Substitutions in a minibinder against a C2 domain-containing protein

The target was a C2 domain-containing protein from Bilateria.

Target sequence: MGDICFSLRYVPTTGKLTVNILEAKNLKKMDVGGLSDPYVKLSLMLGGKRIKKKKTTIKKCTLNPYYNESFAFEIPFEHIQKVTLIVTVVDYDRIGTSEAIGRVVLGCSAQGAGLRHWSDMLANPRRPIAQWHTLQEMPEKG

Starting binder sequence: GLSPAEQAEADARAIAEFFAQFFPRAGALLKEAGDTMSEEEFDRRYMAIRKELYDQNPGFRFWAQQ

Predicted starting complex, target first:
Amino acid sequence: MGDICFSLRYVPTTGKLTVNILEAKNLKKMDVGGLSDPYVKLSLMLGGKRIKKKKTTIKKCTLNPYYNESFAFEIPFEHIQKVTLIVTVVDYDRIGTSEAIGRVVLGCSAQGAGLRHWSDMLANPRRPIAQWHTLQEMPEKG
Amino acid sequence: GLSPAEQAEADARAIAEFFAQFFPRAGALLKEAGDTMSEEEFDRRYMAIRKELYDQNPGFRFWAQQ
């Protein structure tokens, strides 16, 4: 599905979570006749609800977008262990329906690289920790 | 060695154990710090909690930091 690189930085005393969406590469081509127009959506989840959403700009006609765009969230230390951050790459469609290419799930209840990256962020206060992630397929209920 | 799936599950357990010990201690430090502890002192003590947990639990070495 492609890969995405972003950094995480958390300051426990202020509760500031900073996500810097750096770039993606090798994104899956969604249209036969053209390249994607990808943007990245960040969804902060708490208790099964999306409490905050942020988006990058849209990069036109590329499967290897470069963003270097930062987003801040305010998450007190008492909540940081309960939230989930979902990073979704979306192929923007001006006329039709935009389609998600893939996502990464981060948090203390995540798995694999998403759990490790979140854990590294918490273990290294005030330092941005960058990591590449392989995009995972969007969940579909049967 | 463990299979990739078994290793991933072992990593997840180690991380969960780390957080179960880390969050109460870090939370207590935050309450003690209040408004008066310098950032330098806070970081030193926060990192000391992490170091102690790493030293006592070798499985926690799956962190990116050396």

All structures and effects on binding described here were predicted computationally, and none is an experimental finding.

1. Q7R left predicted affinity essentially unchanged from that of the starting design, which remained the reference. Neither glutamine nor arginine made a lasting contact with the target from this position in binder helix 1, so the added positive charge presumably had no partner to act on.

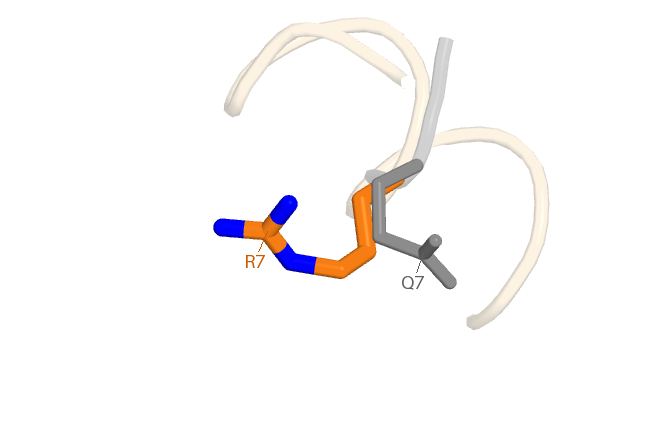
Q7R, with the old side chain in gray and the new in orange; target residues, blue in other close-ups, are too distant to be drawn. Only one of the repeated predictions is pictured each time, with dashes for its possible hydrogen bonds; a bond that most other predictions lack is treated as absent in the text.

2. With Y46V, the modelled interface deteriorated sharply, and the reference was kept. Y46, in helix 2, had rested against target P12, F77 and P125 and hydrogen-bonded to the backbone of target L122. The valine design could not be placed reliably on the target. A short, branched side chain without a hydroxyl probably could neither span these nonpolar residues nor replace the hydrogen bond.

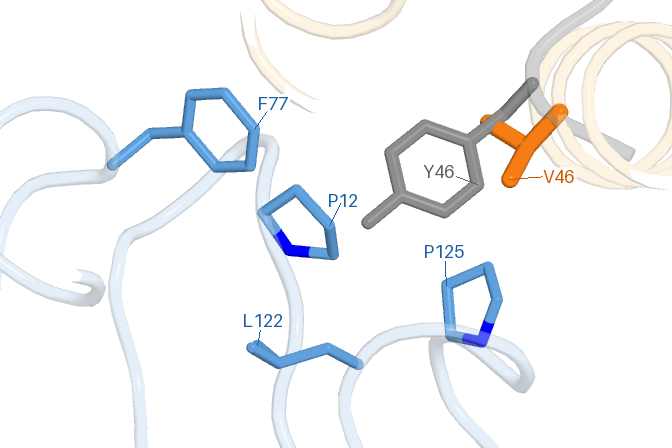
Y46V with target residues P12, F77, L122 and P125.

3. D43Q gave higher predicted affinity, and this design became the reference. The aspartate in helix 2 had formed a salt bridge with target R126, whereas glutamine hydrogen-bonded to the backbone of target P125. Binder E39 also gained a hydrogen bond to target T13. Unlike a carboxylate, an amide can donate a hydrogen bond to a backbone carbonyl, and the new bonds apparently outweighed the lost ion pair.

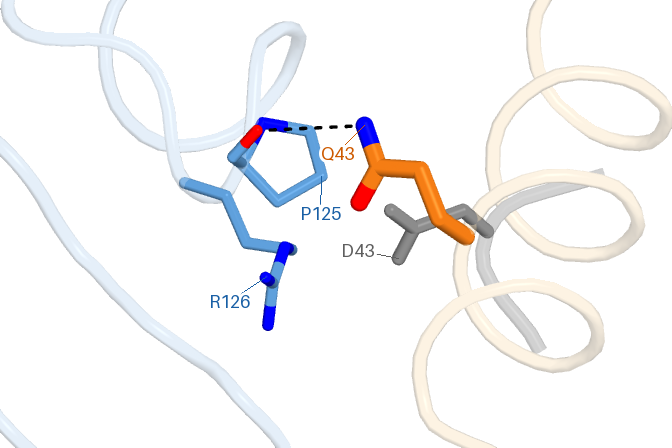
D43Q beside target P125 and R126.

4. E39L was predicted to be severely damaging and was not retained. In the reference, E39 of helix 2 lay against target T13, hydrogen-bonded to it and formed a salt bridge with target R126. Leucine still touched both residues but could make neither polar interaction, which suggested that nonpolar contact alone was a poor replacement here.

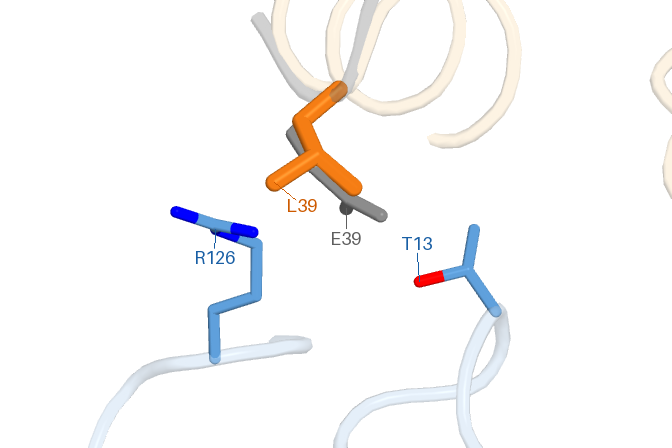
E39L with target residues T13 and R126.

5. Predicted affinity was lower with F23Q, and the reference stood. The phenylalanine in helix 1 had sat among target F77, Q81, C108 and L122. Glutamine stayed against F77 and Q81, hydrogen-bonding to Q81 and to the F77 backbone, while binder F19 gained contact with target Q81. These additions apparently did not repay the cost of placing a flexible amide where the aromatic ring had been.

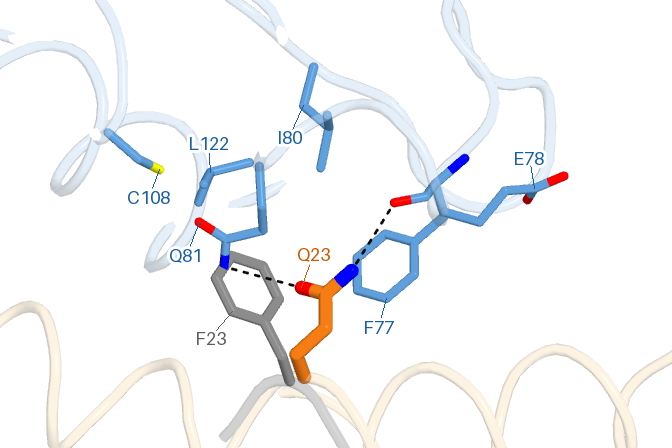
F23Q among target F77, E78, I80, Q81, C108 and L122.

6. A26K was expected to hurt binding greatly and was discarded. The methyl group of A26, in helix 1, had lain against target F77. No dependable bound arrangement emerged for the lysine design, plausibly because a long, charged side chain did not fit where the helix approached this aromatic residue so closely.

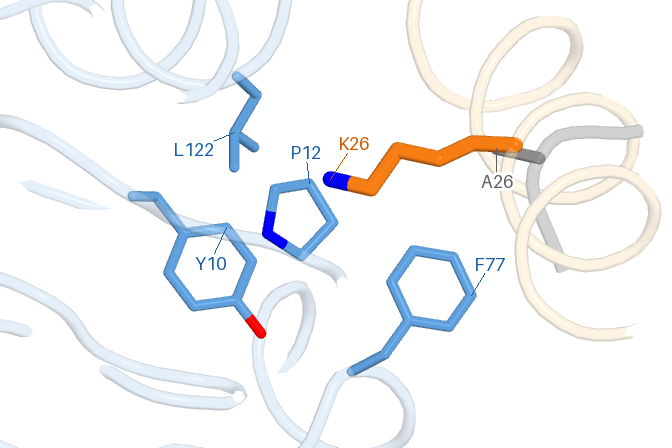
A26K near target Y10, P12, F77 and L122.

7. E39Y+Y46L produced a large fall in predicted affinity, and neither substitution was carried forward. The pair removed both the glutamate that bonded to target T13 and R126 and the tyrosine that met target P12, F77, P125 and the L122 backbone. The resulting complex was too uncertain for new contacts to be assigned. Both positions had been sensitive in earlier designs, so either change could have been responsible.

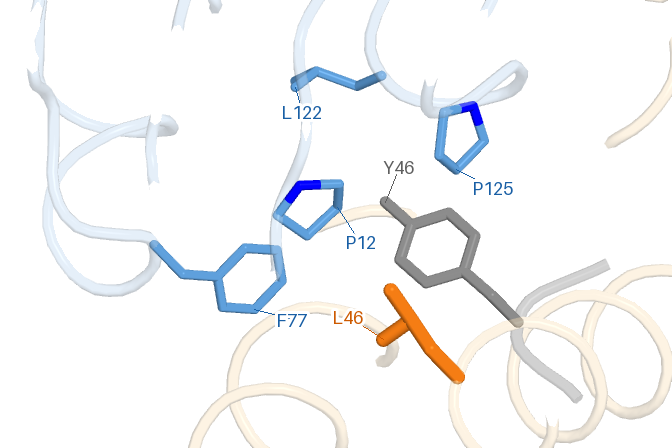
Y46L, from E39Y+Y46L, with target P12, F77, L122 and P125.

8. E39Q was predicted to be tolerated, without an advantage that would displace the reference. Glutamine preserved the packing and hydrogen bond with target T13, and a backbone-mediated hydrogen bond with target R126 replaced the salt bridge. Set beside E39L, this result suggested that hydrogen bonding mattered more at binder position 39 than the negative charge itself.

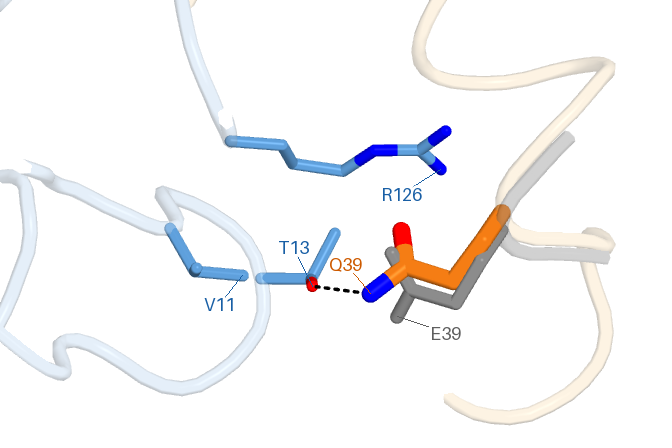
E39Q beside target V11, T13 and R126.

9. M47Q caused the modelled interface to deteriorate greatly, so methionine was kept. M47, in helix 2, had leaned on target P125, and the glutamine design had no well-defined position on the target. The side chains are similar in length, which pointed to polarity as the likely difficulty: a thioether suits the nonpolar ring of proline better than an amide does.

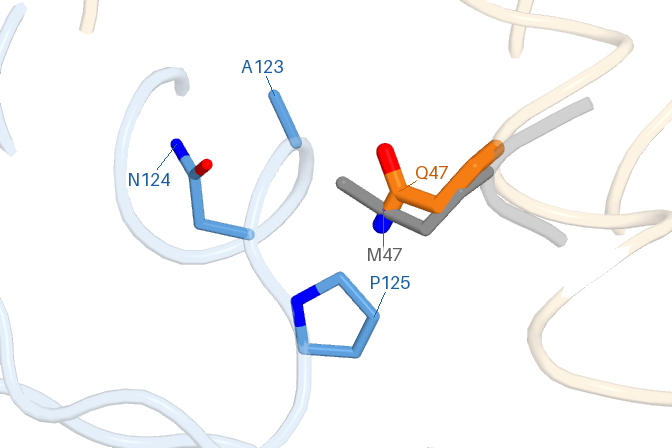
M47Q with target residues A123, N124 and P125.

10. For F19M+F42L, predicted affinity was much lower, and the reference was unchanged. F19 in helix 1 had contacted target S119 and L122, while F42 in helix 2 had covered target P12 and T13. Both replacements were hydrophobic but lacked the flat ring, so a loss of shape complementarity was possible. The binding mode was unresolved, however, and the effects of the substitutions could not be separated.

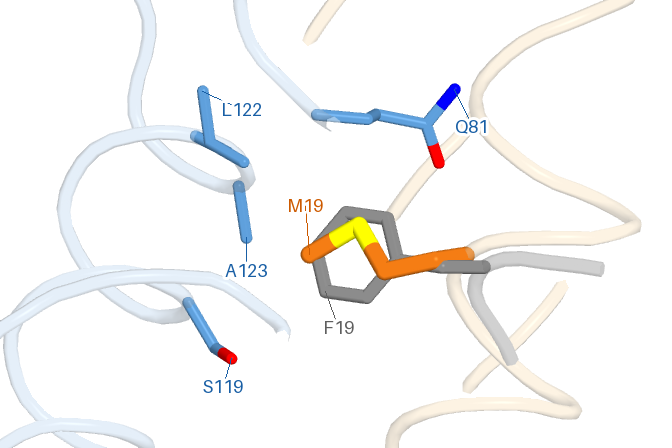
F19M, from F19M+F42L, with target Q81, S119, L122 and A123.

11. F42S was expected neither to help nor to hurt appreciably, and the reference kept its phenylalanine. Serine lost the contact with target P12 and only grazed target T13, so the ring's packing appeared dispensable. This made F19M the more likely source of damage in design 10, although serine and leucine need not behave alike at binder position 42.

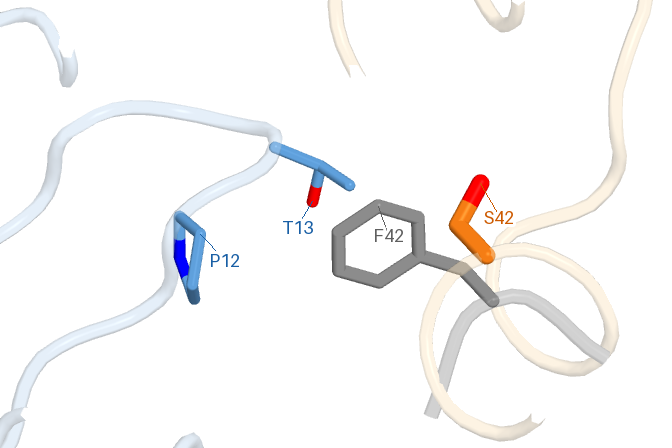
F42S beside target P12 and T13.

12. A26H was predicted to be highly damaging and was dropped. An imidazole ring replaced the methyl group that had touched target F77, and the binder could no longer be positioned with confidence. Histidine and lysine differ in shape and usual charge but are both much larger than alanine, so limited room was the simplest explanation for both results.

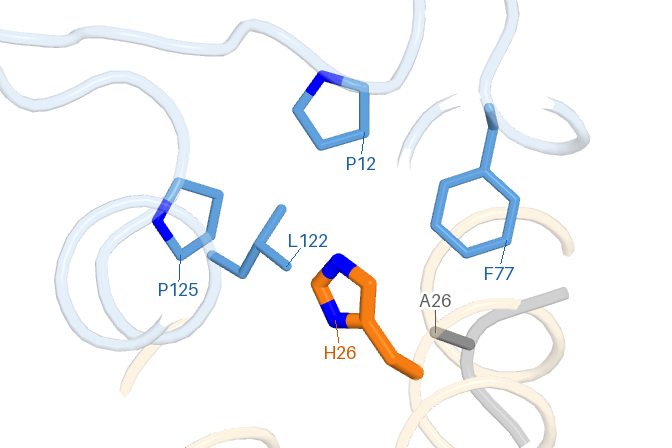
A26H near target P12, F77, L122 and P125.

13. The substitution L30Y lowered predicted affinity steeply, leaving the reference in place. L30, a turn beyond A26 in helix 1, had fitted against target T13 and F77. The tyrosine design yielded no trustworthy complex. Its longer, rigid side chain and polar tip may have been hard to accommodate in a space that suited leucine.

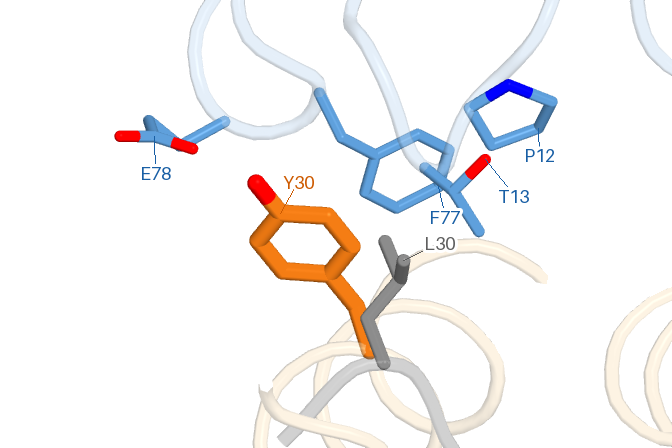
L30Y with target residues P12, T13, F77 and E78.

14. With F19Y+R50A, the modelled interface deteriorated severely, and the pair was rejected. F19Y added a hydroxyl to the ring that met target S119 and L122. R50A, in helix 2, removed a side chain that lay against target A123 and hydrogen-bonded to its backbone. The new contacts could not be established, and the cause may have been a poorly accommodated hydroxyl, the loss of cover over A123, or both.

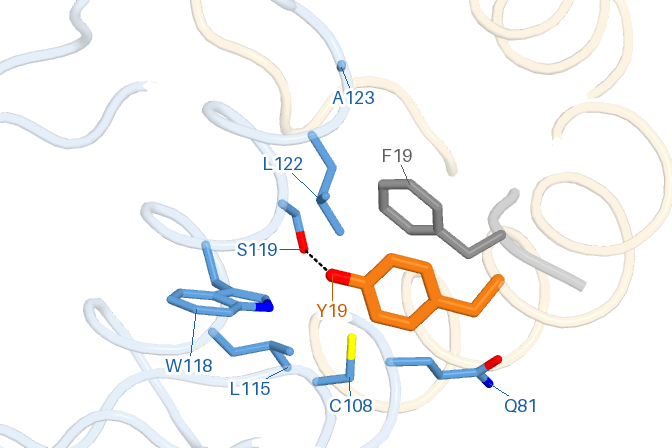
F19Y, from F19Y+R50A, among target Q81, C108, L115, W118, S119, L122 and A123.

15. F23S was predicted to be advantageous, making D43Q+F23S the reference. Serine hydrogen-bonded to target Q81 but gave up the ring's packing against target F77, Q81, C108 and L122. The contacts did not readily explain the gain, since glutamine had also bonded to Q81 and had fared worse than phenylalanine. Possibly the smaller serine made its bond while burying less polar surface and losing less flexibility.

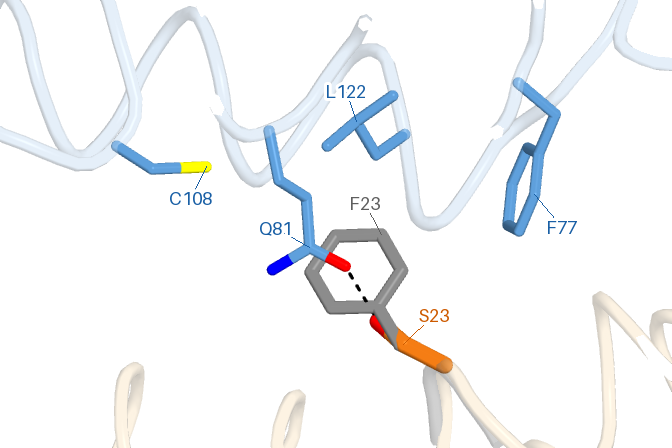
F23S with target residues F77, Q81, C108 and L122.

16. After S23F+R50Y, the modelled interface improved greatly, and this design became the reference. The restored F23 nestled among target F77, I80, Q81, C108 and L122. Y50 rested on target A123, without the hydrogen bonds that arginine had made to the A123 backbone and to target N124. Elsewhere, binder F19, Q43 and W63 gained packing against target C108, P125 and L115, respectively, while binder I15 lost target S119 and binder F19 lost target S119 and L122. Because position 23 had reverted, this design differed from design 3 only by R50Y, yet it surpassed design 15, which had itself surpassed design 3. Tyrosine could therefore be credited with a benefit in the presence of F23, perhaps because its ring covered A123 well and let the helices settle differently.

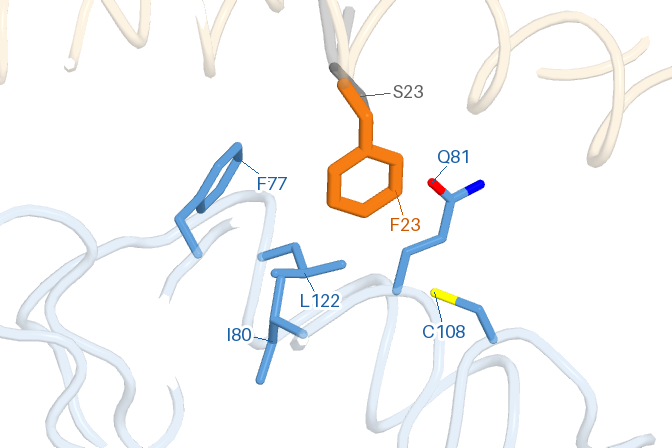
S23F, from S23F+R50Y, among target F77, I80, Q81, C108 and L122.

17. The reversion Q43D was expected to hurt binding, and glutamine was retained. Aspartate lay against target R126 and re-formed the salt bridge with it, but lost the packing and backbone hydrogen bond at target P125. Binder E39 gave up its interactions with target T13 and gained packing against R126, and binder Y50 acquired a hydrogen bond to target S119. Together with design 3, this suggested that Q43 helped both directly and by allowing E39 to engage T13.

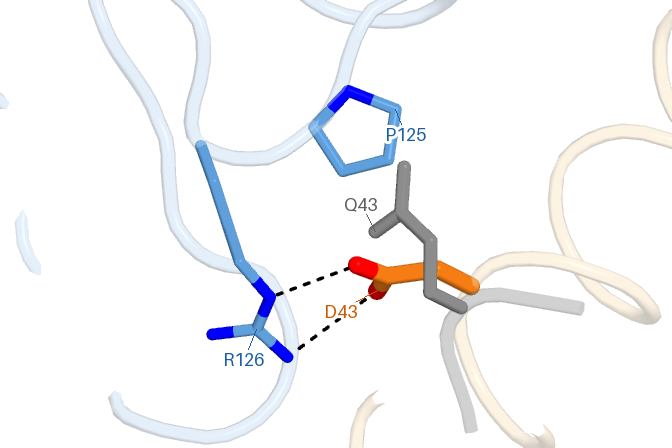
Q43D beside target P125 and R126.

18. E39H gave lower predicted affinity than the reference and was not adopted. Histidine made only glancing contact with target T13 and R126, in place of glutamate's packing and hydrogen bond with the former and salt bridge with the latter. Polarity alone thus seemed insufficient, and the ring probably could not position its bonding atoms as the flexible glutamate and glutamine did.

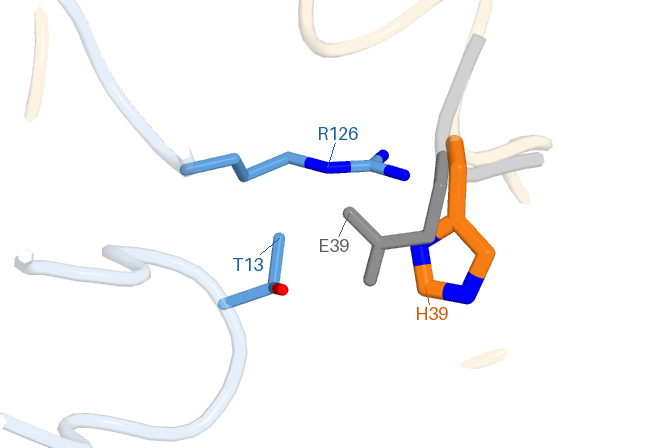
E39H with target residues T13 and R126.

The best design overall was design 16, which carried D43Q+R50Y relative to the starting binder. Its predicted affinity was much higher than at the start, and its interface was modelled with confidence.

Final binder sequence: GLSPAEQAEADARAIAEFFAQFFPRAGALLKEAGDTMSEEEFQRRYMAIYKELYDQNPGFRFWAQQ

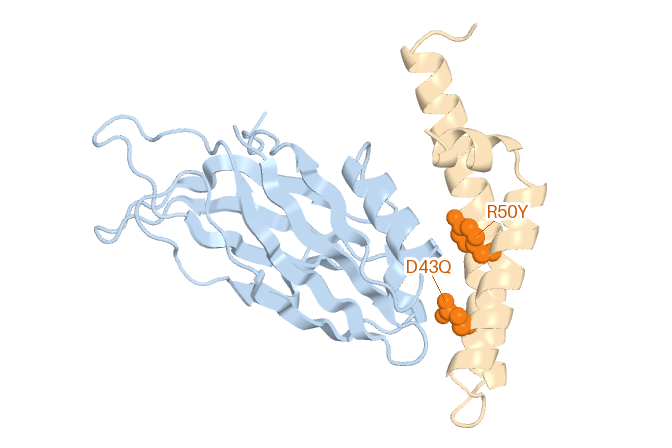
The final complex, with the target in pale blue, the binder in pale orange and the side chains introduced by D43Q+R50Y as orange spheres.

The predictions favored a binder with closely fitted, largely nonpolar side chains over target P12, F77, L122, A123 and P125. In helix 1, this meant a small alanine at position 26 and leucine at 30, both against target F77. Binder F19 lay on target C108 and L115 in the final design, although it was only ever changed in pairs. Position 23 accepted either phenylalanine for packing or serine for a hydrogen bond to target Q81; serine was preferred alongside R50 and was not examined with Y50. In helix 2, the favored residues were tyrosine at 46, reaching the backbone of target L122, methionine at 47 against target P125, and tyrosine at 50 over target A123. Binder I15 and W63 also contacted target L115 but were never varied.

Among the polar contacts, the predictions favored glutamine over aspartate at binder position 43, bonding to the backbone of target P125, and glutamate or glutamine at 39, bonding to target T13. They were indifferent to Q7R and F42S. They argued against bulky replacements for A26, tyrosine at 30, glutamine at 23 or 47, leucine or histidine at 39, and a smaller aliphatic side chain in place of Y46.